Q: The target is a recombinase from Bacteroidales.

Target sequence: MWWNRQKKTSPTTPRGRKIARLDRIFSQYIRRRDCGFAYGFCISCGRVIYYNKCDAGHYINRRHMATRYDEMNVNAQCIQCNRFTEGNIQGYRLGLIEKVGEKNVEMLEIKRFNSCKLTDAELDILIDLFKKKLETLEKNQVFLQ

Starting minibinder: DEDFDFEDFLGLDPKFIKEVFEDFVKNPKLLEDFVNTFKSQKMSKKRKKKVKKFIKKVKKKQK

Backbone model:
């Protein structure tokens, strides 16, 4: 059970709780960013998804902190691709190339090798940033109601 | 007989796609949001054609 014990952060520590909160806010932001008011498209297979019934799927695995909160690395993805086909990595790469261009995908693939240890202050900045972005998106959705 | 290509269109649960279609017919602003989302997404020509066909069918039904 090595992989279960190797989780870098635990939600039971103050830092772990902060990372868990950032993860939740970031996921909500990504799903709303990509699905607008209600419906968007899976990055890896193109099927229509509902914002509250999809995942914020990571192209480069979320264990890599350099890319964990990179908006290019994380996109709305259907449950089938993310959970049942191990992220559909081939489809994901093709979808990313279409979205941001192959050069940017290659730069993203290199970025995962960067050393990245976010300070508590940097985590607070990211939480505030994505919380504000999410609030802006949600204000637009309330208007549509 | 309404939109008989739904299952082929996206490979999704026909009930879900029918709900999406009906939501768009009932709420033009929701369709506008979806169209903006579609325009901001780069996808294959094949997928674009399918999404455009779906949008066209919604707009036709709204009239």

A: All structures and binding effects described here are predictions, not measurements.

Q: With Phe16Leu, would the binder hold the target more firmly?

A: No, about as firmly, by prediction, so the starting design remains the incumbent. Phe16 rests against target Tyr39, Val48 and Tyr50. The leucine variant cannot be placed reliably, so contacts do not explain the tie.

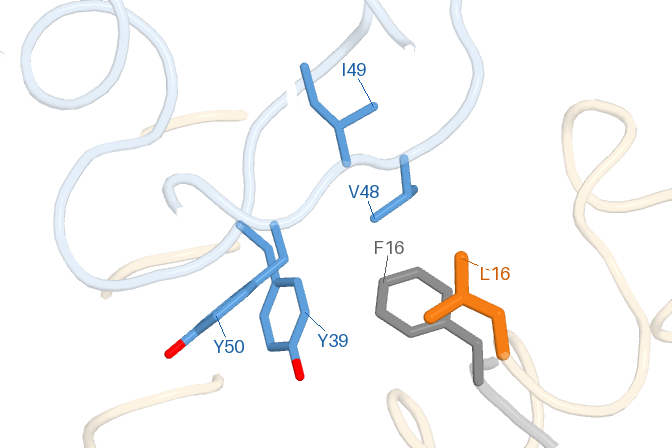
Phe16Leu, old side chain gray and new orange, with target Tyr39, Val48, Ile49 and Tyr50 in blue. Here and below, any dashes link polar atoms that lie close in one sampled model; the discussion ignores those that don't recur across predictions.

Q: What happens to binding with Leu10Phe?

A: It likely goes up, and this variant becomes the incumbent. Leu10, in the binder's first helix, only grazes target Gly46, Arg47 and Val48. Phenylalanine settles against Val48, probably burying more nonpolar surface. Binder Asp23 also gains packing against target Tyr39.

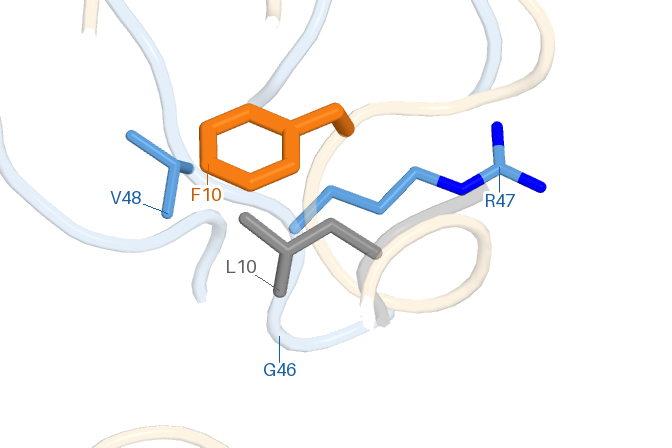
Leu10Phe beside target Gly46, Arg47 and Val48.

Q: Is the Val20Ala variant a stronger binder than the incumbent?

A: Yes, it is predicted to be much stronger, and Ala20 is kept. Both residues contact target Tyr39 from the second helix, so the smaller one may let that ring sit more comfortably. The gain comes despite binder Gln41 losing its packing against target Phe41.

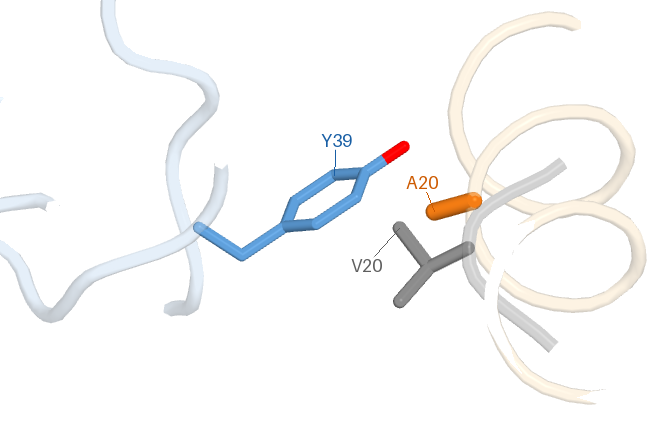
Val20Ala beside target Tyr39.

Q: Would Phe16Met/Asp33Ser/Gln41Phe give a firmer hold?

A: No, the modelled hold is far weaker. Met16 gives up the ring's contacts with target Tyr39, Val48, Ile49 and Tyr50. Ser33 keeps the hydrogen bond to the backbone of target Phe37, and the new loop phenylalanine reaches target Phe41, Cys42, Ile43 and Gly46. Losing Phe16 may hurt, but leucine is tolerated there, and no single mutation can be blamed.

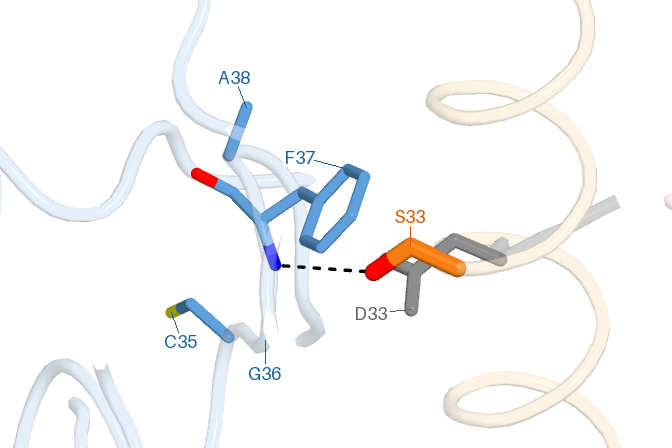
Asp33Ser beside target Cys35, Gly36, Phe37 and Ala38.

Q: What does Asn27Tyr do to binding?

A: It likely stays put, and so does the incumbent. Asn27, in a binder loop, just brushes target Leu144, and tyrosine finds no lasting partner. Binder Asp33 picks up a contact with target Gly36, without evident benefit.

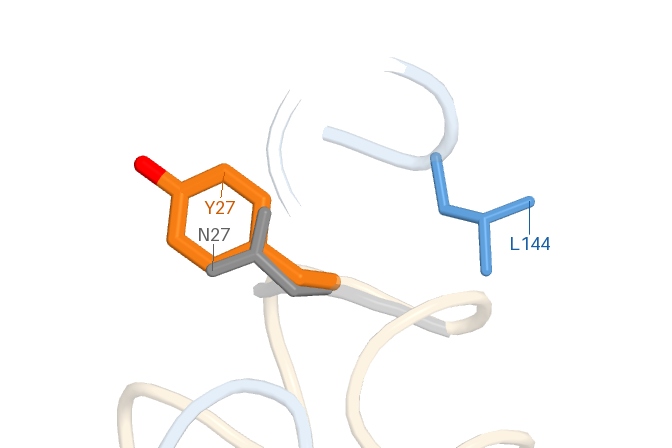
Asn27Tyr beside target Leu144.

Q: Does Glu7Ile make a stronger binder?

A: No, a much weaker one is predicted. Glu7, in the first helix, lightly touches target Arg47, while isoleucine makes no stable contact. Lost attraction between opposite charges could contribute, though so faint a contact leaves the cause uncertain.

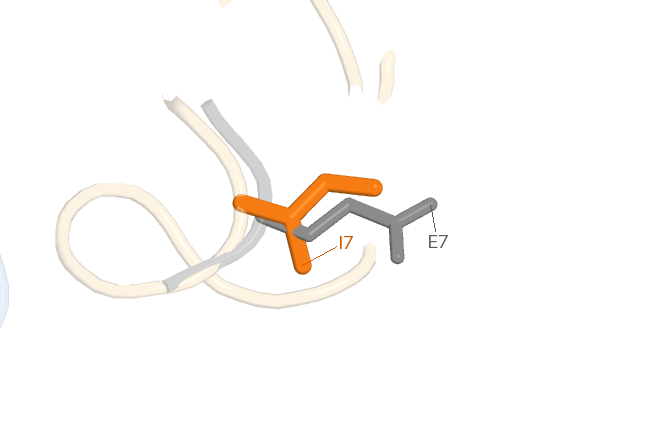
Glu7Ile on the binder.

Q: Would the binder grip more tightly with Asp33Thr?

A: No, the computed grip is far looser. From the third helix, Asp33 lies against target Phe37 and hydrogen-bonds to its backbone. Threonine loses both interactions and merely skims target Leu144. Its branched shape may put the hydroxyl out of position.

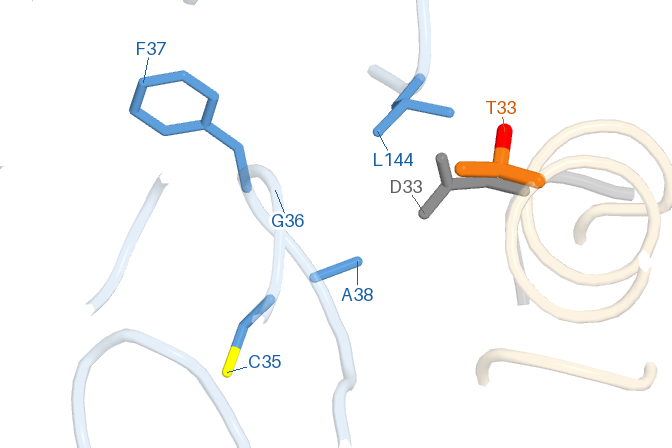
Asp33Thr with target Cys35, Gly36, Phe37, Ala38 and Leu144.

Q: How does binding respond to Asp33Glu?

A: It likely drops sharply. Glutamate retains the charge and the contact with target Phe37, but loses the hydrogen bond. With one extra carbon it probably overshoots, suggesting that charge alone is not enough here.

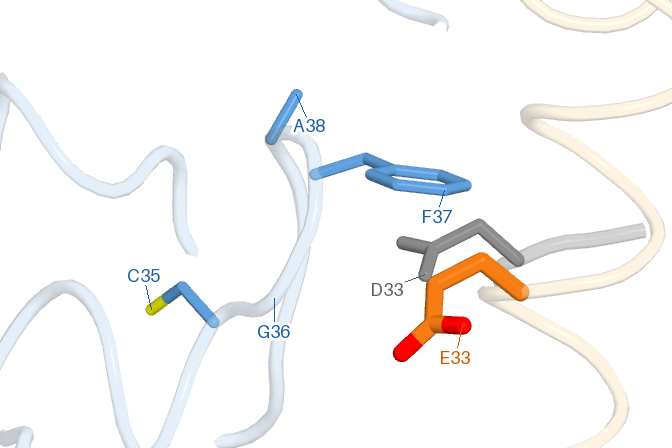
Asp33Glu beside target Cys35, Gly36, Phe37 and Ala38.

Q: Is the Phe9Glu variant stronger than the incumbent?

A: No, it is expected to be far weaker. The main-chain hydrogen bond between this first-helix position and target Val48 survives, but the ring's packing against that valine disappears. A carboxylate is presumably poor cover for a nonpolar side chain, and new contacts with target Arg47, Ala38 and Phe41 do not compensate.

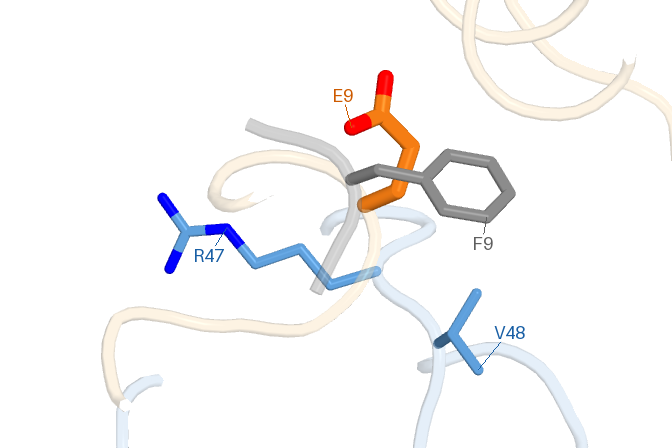
Phe9Glu beside target Arg47 and Val48.

Q: Would Arg47Glu in the binder tighten its hold?

A: No, the predicted hold is much weaker. Binder Arg47, in the fourth helix, lies against target Gly46 and hydrogen-bonds to its backbone. Glutamate cannot donate such a bond, a plausible cause, although this variant has no dependable bound structure.

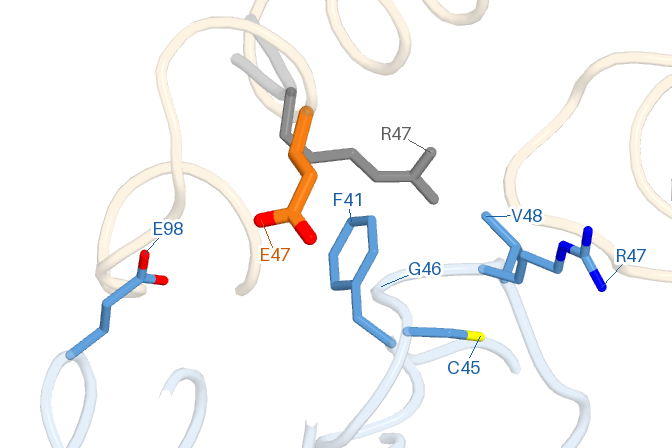
Binder Arg47Glu, overlaid on the incumbent's pose, with target Phe41, Cys45, Gly46, Arg47, Val48 and Glu98.

Q: What happens to binding with Val51Trp?

A: It likely falls steeply. Val51, also in the fourth helix, sits against target Phe41. Tryptophan may be too bulky for that space, but the variant's placement is too uncertain to show a clash.

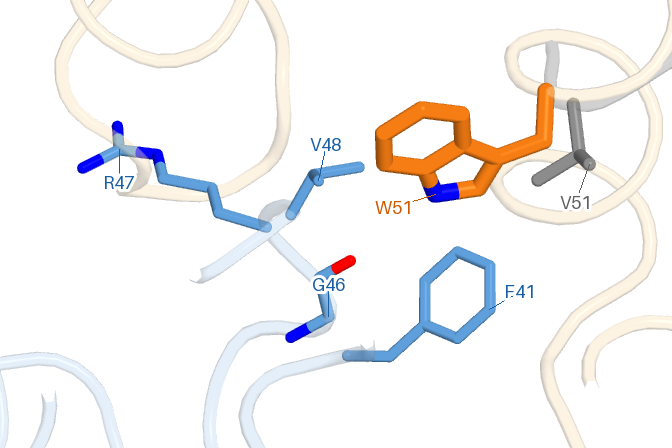
Val51Trp, overlaid on the incumbent's pose, with target Phe41, Gly46, Arg47 and Val48.

Q: Does Asp8Gln give a stronger binder?

A: No, a far weaker one, by prediction. Asp8, in the first helix, only grazes target Arg47, and glutamine has no consistent contact. That small difference does not account for so large a loss.

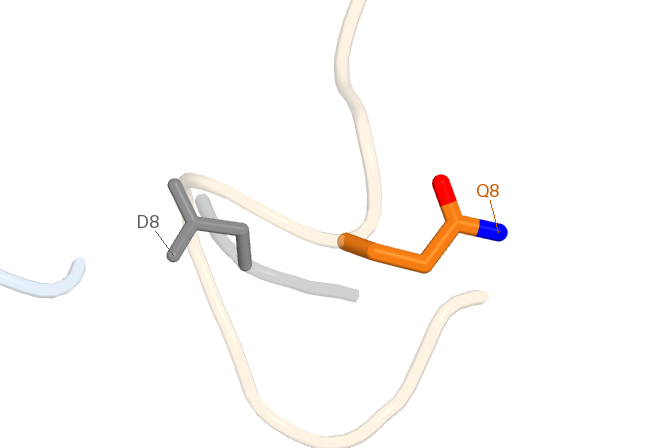
Asp8Gln on the binder.

Q: With Phe10Trp, would the binder hold on more firmly?

A: No, much less firmly, as modelled. Tryptophan still meets target Val48, but binder Phe16 loses contact with target Val48 and Ile49, even as binder Gln41 regains target Phe41. The larger ring may disturb its neighbours.

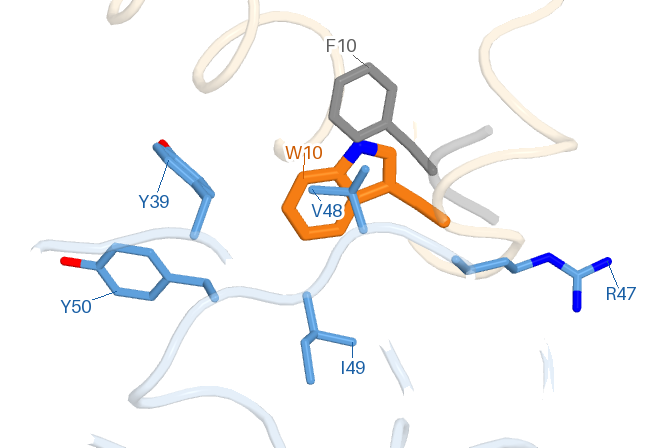
Phe10Trp with target Tyr39, Arg47, Val48, Ile49 and Tyr50.

Q: What does Leu30Ile do to binding?

A: It likely goes up, and Ile30 joins Phe10 and Ala20 in the incumbent. Both isomers contact target Phe37 and Tyr39 from the third helix, and binder Phe16 loses its contact with target Val48. Isoleucine's branching may fit the two rings better, but the contacts reveal no clear cause.

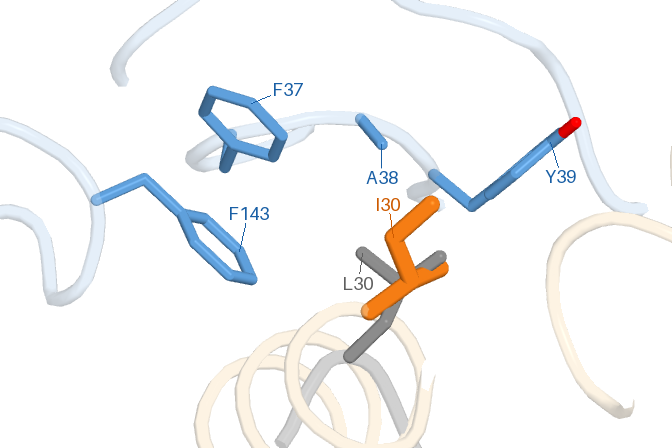
Leu30Ile with target Phe37, Ala38, Tyr39 and Phe143.

Q: With Ile30 in place, does Phe10Trp make a stronger binder?

A: No, it is again predicted to be far weaker. Tryptophan keeps the contact with target Val48, but binder Phe9 loses its backbone hydrogen bond to that residue. Binder Arg47 loses a salt bridge to target Glu98, which binder Lys42 now touches. Both tryptophan variants suggest that excess bulk here unsettles other contacts.

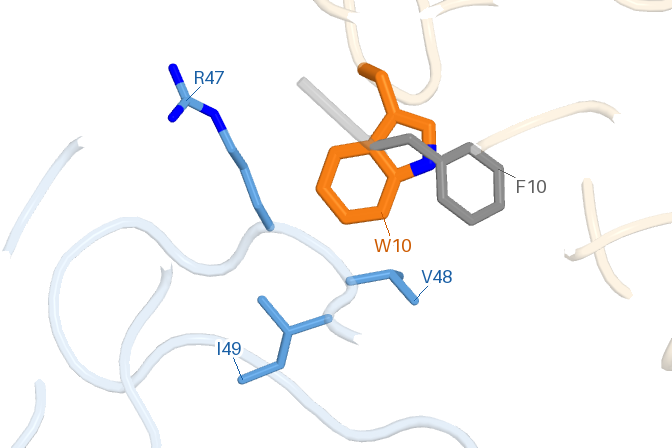
Phe10Trp beside target Arg47, Val48 and Ile49.

Q: Would Ile30Arg give a firmer grip?

A: No, the expected grip is much weaker. Ile30 nestles against target Phe37 and Tyr39, whereas the arginine variant has no trustworthy pose. A long, charged side chain probably suits this aromatic patch less than a compact, nonpolar one.

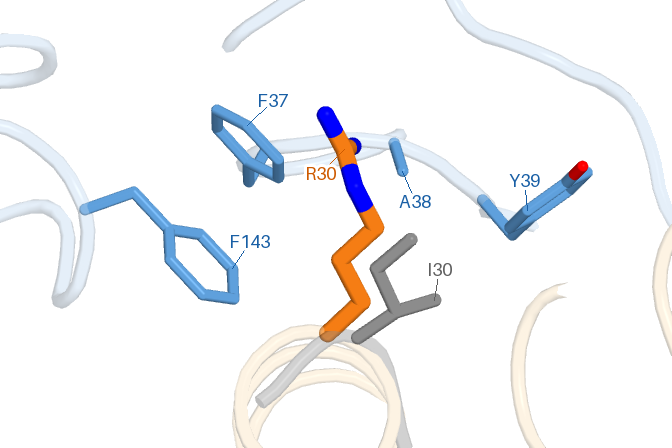
Ile30Arg, overlaid on the incumbent's pose, with target Phe37, Ala38, Tyr39 and Phe143.

Q: How does binding change with Asp8Thr?

A: It likely stays level, so Asp8 remains. Threonine brushes target Arg47 as aspartate does, and binder Lys29 gains a contact with target Gln145. Since threonine is also neutral, lost charge alone seems unlikely to explain the Asp8Gln result.

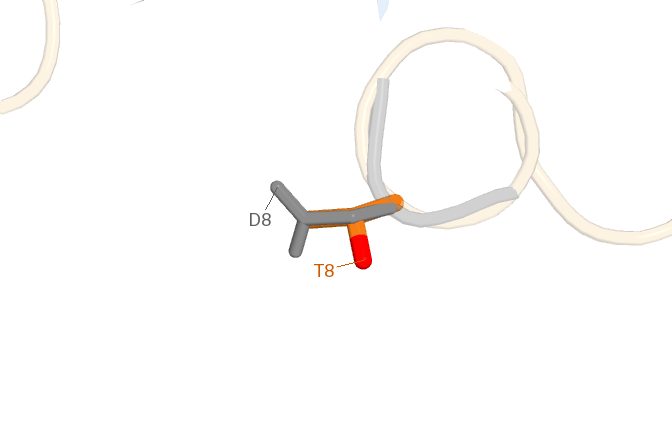
Asp8Thr on the binder.

Q: Is Asp33Asn/Thr37Val/Gln41Arg stronger than the incumbent?

A: Yes, it is predicted to be stronger, and all three mutations are kept. Asn33 preserves the interactions with target Phe37, adds a hydrogen bond to the backbone of target Cys35 and touches Gly36, perhaps helped by an amide that both donates and accepts. Val37 replaces a hydroxyl with a methyl and contacts target Cys35 as well as Phe41. Binder residue 41 shifts its hydrogen bond from the backbone of target Asp34 to that of Phe41.

Elsewhere, binder Phe16 regains target Val48, and the backbone of binder Ser44 bonds to target Glu98. The three mutations' contributions cannot be separated.

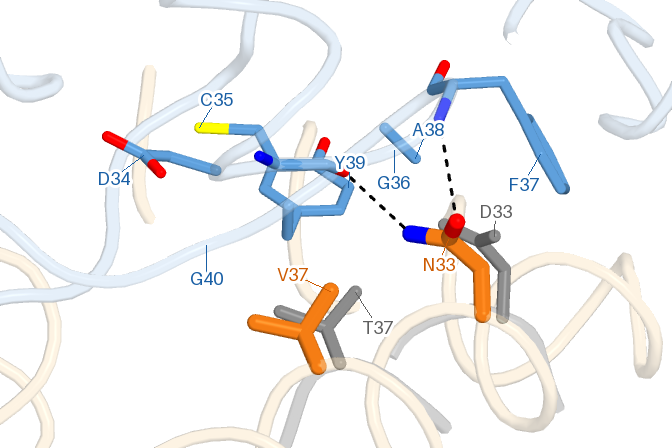
Asp33Asn/Thr37Val beside the target stretch from Asp34 to Gly40.

Q: Would the binder hold more firmly with Phe24Lys?

A: No, far less firmly, by prediction. Phe24, in the second helix, leans against target Tyr39. Lysine presumably sacrifices that aromatic packing and brings charge into a nonpolar cluster, though its own contacts cannot be modelled with confidence.

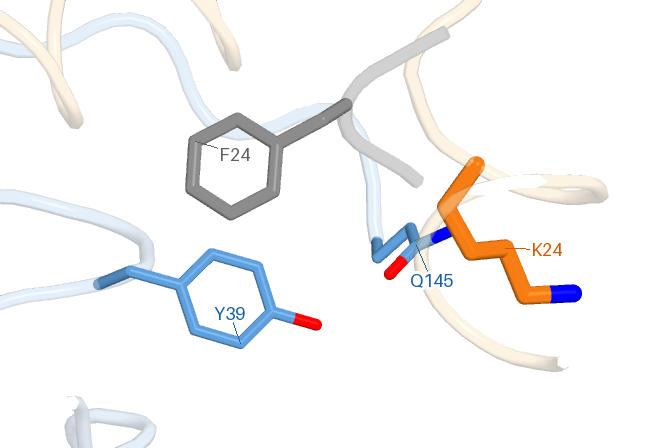
Phe24Lys, overlaid on the incumbent's pose, with target Tyr39 and Gln145.

Q: Which design comes out best overall?

A: The one carrying Leu10Phe/Val20Ala/Leu30Ile/Asp33Asn/Thr37Val/Gln41Arg. It is predicted to bind far better than the start, with a confidently modelled interface.

Final sequence: DEDFDFEDFFGLDPKFIKEAFEDFVKNPKILENFVNVFKSRKMSKKRKKKVKKFIKKVKKKQK

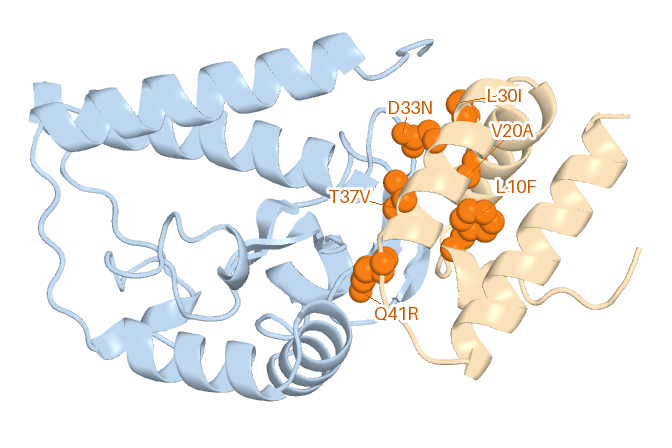
The final complex, target pale blue and binder pale orange, with mutated side chains as orange spheres.

Q: What does this target want from a binder?

A: The predictions favor closely fitted nonpolar cover for target Phe37, Tyr39, Phe41 and Val48. On the binder, that means phenylalanines at 9, 10, 24, 34 and 38, a small alanine at 20, isoleucine at 30 and valine at 51. Binder Phe16 contacts the same surface, though leucine is tolerated there.

They also favor hydrogen bonds to the target's backbone, from the main chain of binder Phe9, from binder Arg47, and from aspartate or asparagine at 33, the latter alongside Val37 and Arg41.

They argue against charged residues at binder positions 9, 24 and 30, tryptophan at 10 or 51, threonine or glutamate at 33, and charge reversal at 47. Even the binder's fringe needs care: Glu7 and Asp8 hardly touch the target, yet Glu7Ile and Asp8Gln both bring large predicted losses.